# Antibody Fv variants against an HTH araC/xylS-type domain-containing protein

The target is an HTH araC/xylS-type domain-containing protein from Eubacteriales.

Target sequence: MENVLLLRDNASGRKYSDILLKAKSYITENYMQEDMSLNRLASHVNMSPSYFSSVFSQESGMTFVEYLTEVRMDKAKELLMCSNQKTSEIGYQVGYKDSHYFNYIFKKTQKCSPKEYRLRGKKVPEINLLQKISNI

Starting Fv, numbered sequentially along each chain: VH: QVQLQQSGAELMKPGASVKISCKATGYSFRGSYMEWVKQRPGHGLEWIGEIYPGKGETNYNEKFKGKATFTADTSSNTAYMQLSSLTSEDSAVYYCAREDPEDLGLIDYWGQGTSVTVSS VL: DIKMTQSPSSMYASLGERVTITCKASQDISTGLSWFQQKPGKSPKTLIYRASKLADGVPSRFSGSGSGQDYSLTISSLEYEDMGIYYCLQMYTSPYTFGSGTKLEIK

All structures and binding effects here are computed rather than measured.

## Heavy G31N + heavy L104I + light S30F

Predicted affinity declines sharply from the parent sequence, here the starting Fv. In the parent, heavy L104 in CDR-H3 rests against target Y101, Y104 and I105, with a backbone hydrogen bond to Y101. Light S30 in CDR-L1 hydrogen-bonds to target H100, while heavy G31 in CDR-H1 has no stable contact. The variant has no reliable modelled pose, so we cannot assign blame among the swaps.

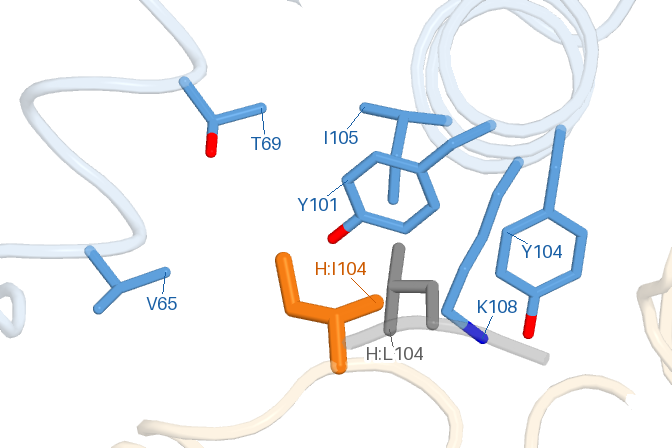
Heavy L104I near target Y101, Y104 and I105, with the old side chain gray, the new one orange and target residues blue. Here and below, any dashes link polar atoms that lie close in one sampled model; the discussion ignores those that don't recur across predictions.

## Light T31P

This swap makes the binder much less sticky in the prediction. Light T31 only grazes target H100, yet with proline the complex cannot be placed with confidence. Proline restricts the backbone and lacks an amide hydrogen, so it may distort CDR-L1.

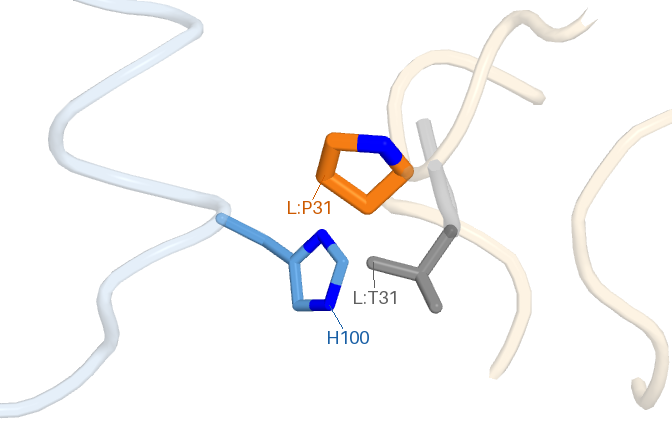
Light T31P beside target H100.

## Heavy P101Q + heavy E102Y + heavy L104F

With these swaps introduced, computed affinity falls steeply. In the parent's CDR-H3, heavy P101 brushes target V65, while heavy E102 lies against V65 and makes a backbone hydrogen bond to target Y101. No dependable pose emerges. Removing proline may loosen the loop, or phenylalanine may crowd the leucine's site, but neither effect is isolated.

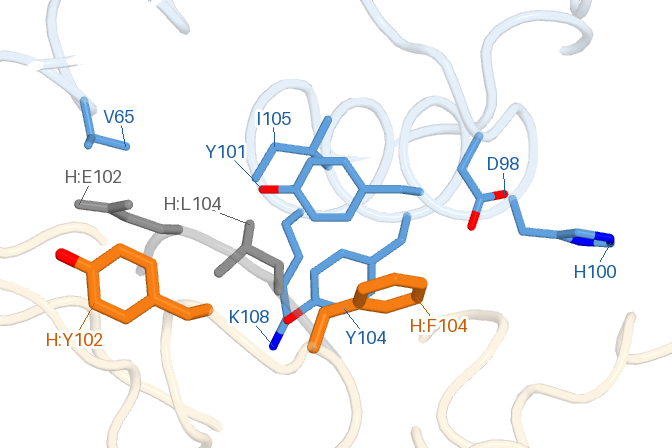
Heavy L104F and heavy E102Y near target V65, Y101, Y104 and I105.

## Light S30D

This variant beats the parent sequence on predicted affinity. Serine hydrogen-bonds to target H100, including through the backbone. Aspartate gives up the backbone bond but packs against H100 and hydrogen-bonds to both H100 and target N103. Its carboxylate can accept bonds from both neighbors, which plausibly outweighs a lost salt bridge between light R50 and target D98. The swap is carried forward.

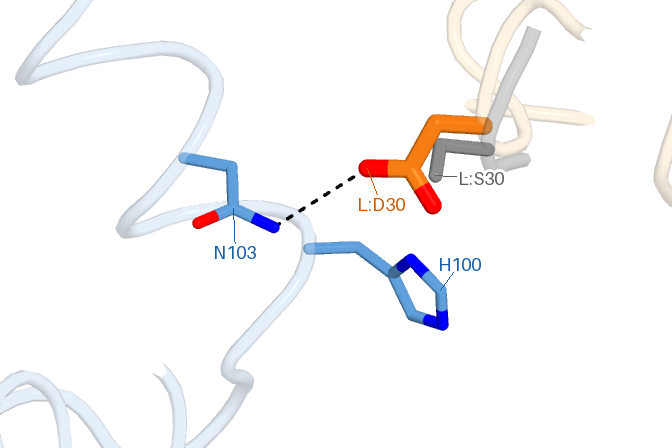
Light S30D with target H100 and N103.

## Heavy Y33H + heavy K55P + heavy L104F

The computed outcome is strongly negative for binding. In the parent, heavy Y33 in CDR-H1 leans on target K108, and heavy K55 in CDR-H2 forms a salt bridge with target E70. The variant shrinks that ring, removes that charge and enlarges heavy L104. It yields no trustworthy pose, and any of the swaps could be responsible.

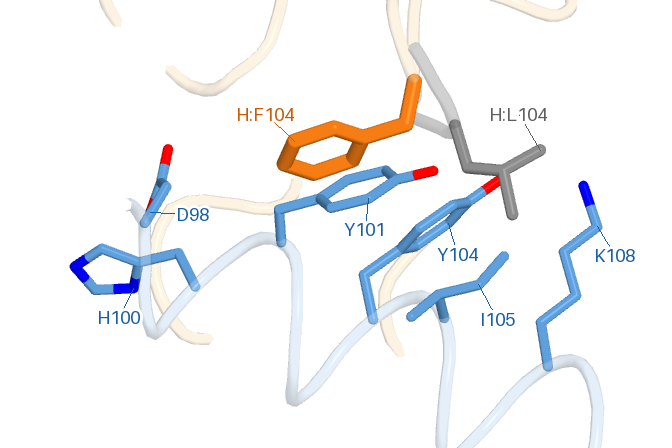
Heavy L104F near target Y101, Y104 and I105.

## Heavy L104R

Predicted affinity shows a large decline from the parent sequence. Arginine keeps the leucine's backbone bond and its packing against target Y101, Y104 and I105, and light T31 even settles against target H100. The contacts therefore do not explain the loss. One inference is that this largely nonpolar patch suits leucine's size and shape, and that burying a charge there is costly.

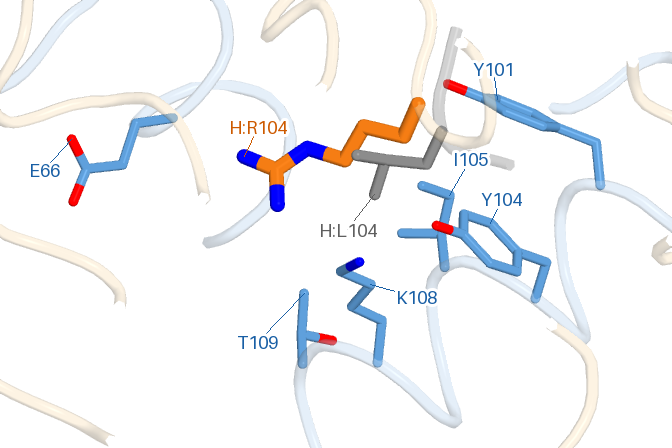
Heavy L104R among target Y101, Y104, I105 and K108.

## Heavy E102Y + light T31V + light Y92W

Together, these swaps make the binder stickier in the model. Heavy Y102 lies against target V65, as the glutamate did. Light V31 packs against target H100, which threonine only grazed. In CDR-L3, light W92 keeps the tyrosine's backbone hydrogen bond to target K107 and adds packing against target N103, Y104 and K107.

Elsewhere, heavy K55 gains a salt bridge to target E66, heavy L104 reaches target K108, and light M91 makes a backbone bond to target Y104. Broader nonpolar contact may explain the gain, although this variant cannot divide the credit. All three swaps enter the parent sequence.

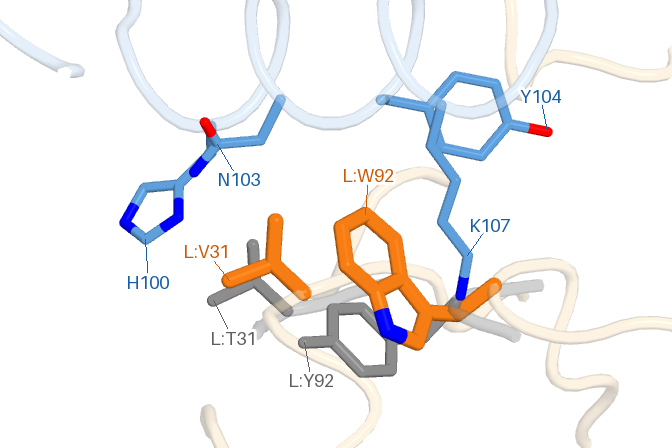
Light Y92W and light T31V with target H100, N103, Y104 and K107.

## Light W92F

With phenylalanine introduced, predicted affinity falls. The backbone bond to target K107 survives, but the packing against target N103, Y104 and K107 disappears. Light M91 also loses its hold on target Y104, and heavy L104 its contact with target K108. Tryptophan's larger ring system seems to cover a stretch of helix that neither phenylalanine nor the original tyrosine spans.

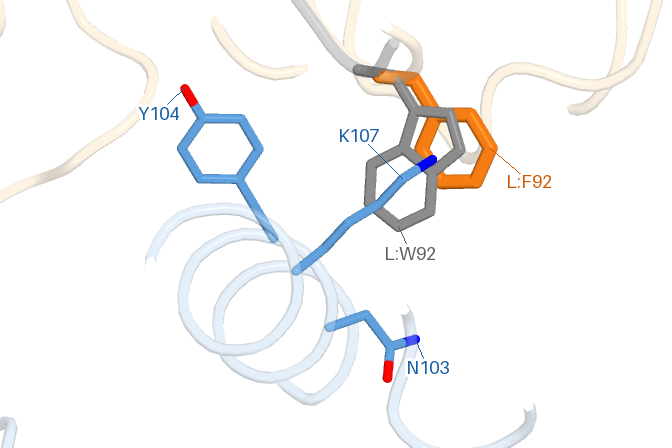
Light W92F beside target N103, Y104 and K107.

## Light T93S

This variant roughly ties with the parent sequence on computed affinity. Threonine in CDR-L3 hydrogen-bonds to target K107, whereas serine only skims it, and light M91 stops packing against target Y104. These contacts apparently contribute little. The parent keeps threonine.

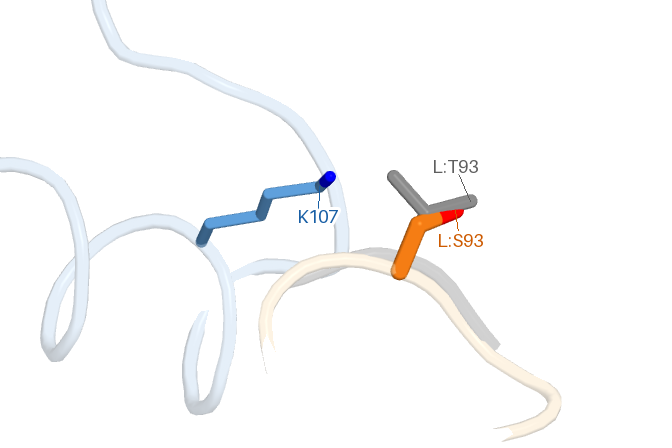
Light T93S beside target K107.

## Heavy E50V + heavy Y52A + heavy E99R

The computed result is heavily unfavorable for binding. In the parent, heavy E50 in CDR-H2 and heavy E99 in CDR-H3 both form salt bridges with target K108, and E99 also hydrogen-bonds to target Y104. Heavy Y52 packs against and hydrogen-bonds to target E66. The variant has no credible pose. Removing two acids and adding a positive charge near a lysine is a likely cause, though losing the tyrosine may also matter.

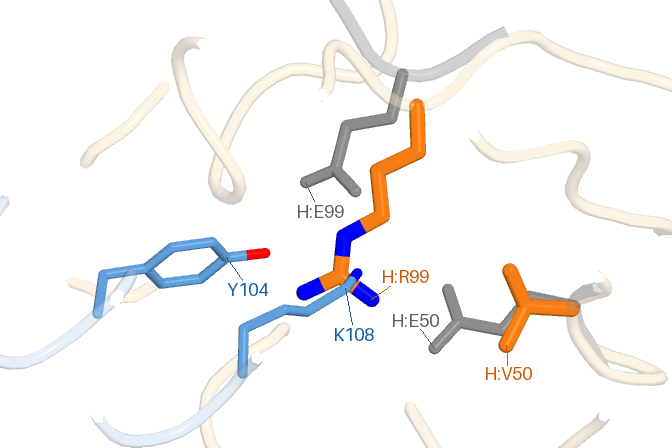
Heavy E99R and heavy E50V near target Y104 and K108, with the variant laid onto the parent's pose.

## Heavy Y52H

Predicted affinity declines from the parent sequence. Histidine at this CDR-H2 position keeps the hydrogen bond to target E66 but loses the tyrosine's packing. Heavy K55 also loses its salt bridges to target E66 and E70, and a new one between heavy E57 and target K111 apparently does not compensate. The larger ring may help seat the whole loop.

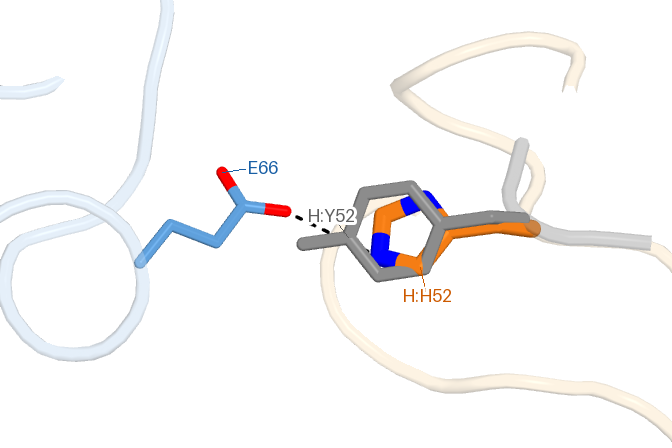
Heavy Y52H beside target E66.

## Heavy Y102E + light D30S + light W92Y

These reversions leave the binder far less sticky in the prediction. Heavy E102 still meets target V65, but light S30 merely brushes target H100, where aspartate made a hydrogen bond. Light Y92 retains only the backbone bond to target K107. Heavy Y52 and K55 lose their polar links to target E66, and heavy L104 leaves target K108. The loss agrees with the single swaps at light 30 and 92, but leaves the value of heavy Y102 unresolved.

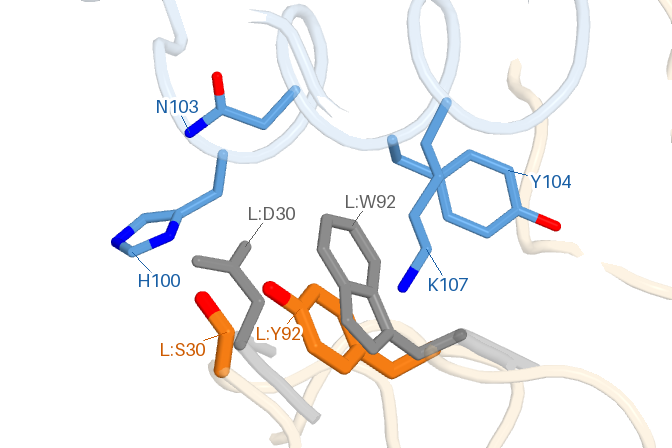
Light W92Y and light D30S with target H100, N103, Y104 and K107.

## Light G32A

With alanine introduced, computed affinity rises. Glycine at this CDR-L1 position has no lasting target contact, whereas the new methyl group packs against target Y104. Light D30 also regains its hydrogen bond to target N103, which had lapsed in the parent.

In exchange, light W92's packing and light M91's backbone bond to target Y104 are lost, as is heavy L104's contact with target K108. Alanine may fill a small gap and steady the loop. It joins the parent sequence.

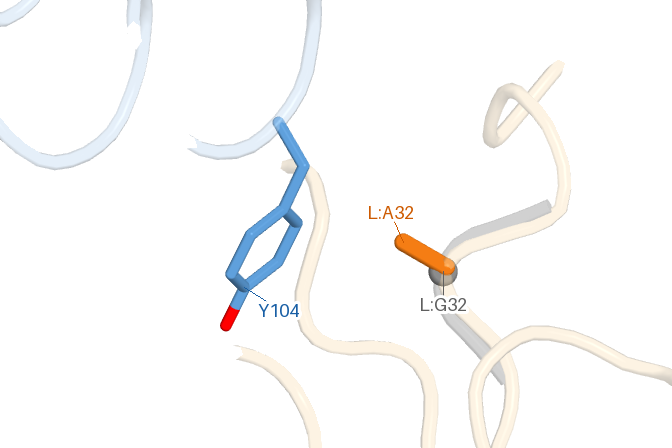
Light G32A beside target Y104.

## Heavy Y33W + heavy E35W + heavy P101V

This variant loses to the parent sequence on predicted affinity. Heavy W33 rests on target K108 as tyrosine did, heavy V101 makes fuller contact with target V65 than proline, and light W92 reaches target S113. However, heavy W35 in CDR-H1 holds no stable contact, whereas the glutamate formed a salt bridge with target K108. Heavy K55 also loses its bridges to target E66 and E70. The added packing probably cannot repay the lost charge pairs, though no swap is isolated.

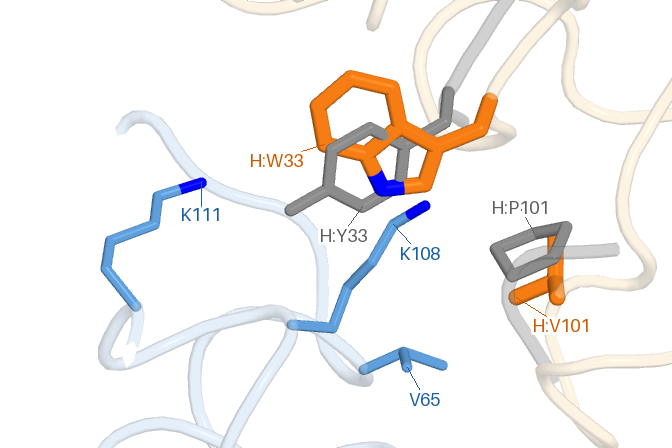
Heavy Y33W and heavy P101V with target V65 and K108.

## What this target wants from a binder

The best design carries heavy E102Y + light S30D + light T31V + light G32A + light Y92W. It is predicted to bind far better than the starting Fv, with a confidently modelled interface.

Final sequence: VH: QVQLQQSGAELMKPGASVKISCKATGYSFRGSYMEWVKQRPGHGLEWIGEIYPGKGETNYNEKFKGKATFTADTSSNTAYMQLSSLTSEDSAVYYCAREDPYDLGLIDYWGQGTSVTVSS VL: DIKMTQSPSSMYASLGERVTITCKASQDIDVALSWFQQKPGKSPKTLIYRASKLADGVPSRFSGSGSGQDYSLTISSLEYEDMGIYYCLQMWTSPYTFGSGTKLEIK

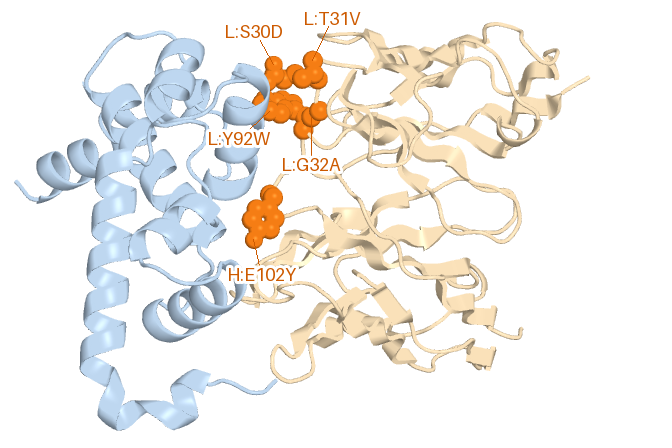
The whole final complex, with the target pale blue, the binder pale orange and side chains that differ from the start as orange spheres.

The predictions favor acids around target K108, supplied by heavy E35, E50 and E99, with the ring of heavy Y33 alongside. Target E66 and E70 pair with a positive charge at heavy 55, and tyrosine at heavy 52 serves better than histidine. Leucine at heavy 104 suits the patch formed by target Y101, Y104 and I105.

On the light chain, the predictions favor aspartate at 30 for target H100 and N103, alanine at 32 against target Y104, and tryptophan at 92 against target N103 and K107. Light 93 tolerates serine or threonine. Light V31 and heavy Y102 pack against target H100 and V65 respectively, but their individual benefit is untested.

The predictions disfavor proline at light 31, arginine at heavy 104 and smaller rings at light 92 or heavy 52. Variants that replace heavy L104 with other nonpolar residues, or remove acids around target K108, also fare worse, though always in combination with other swaps.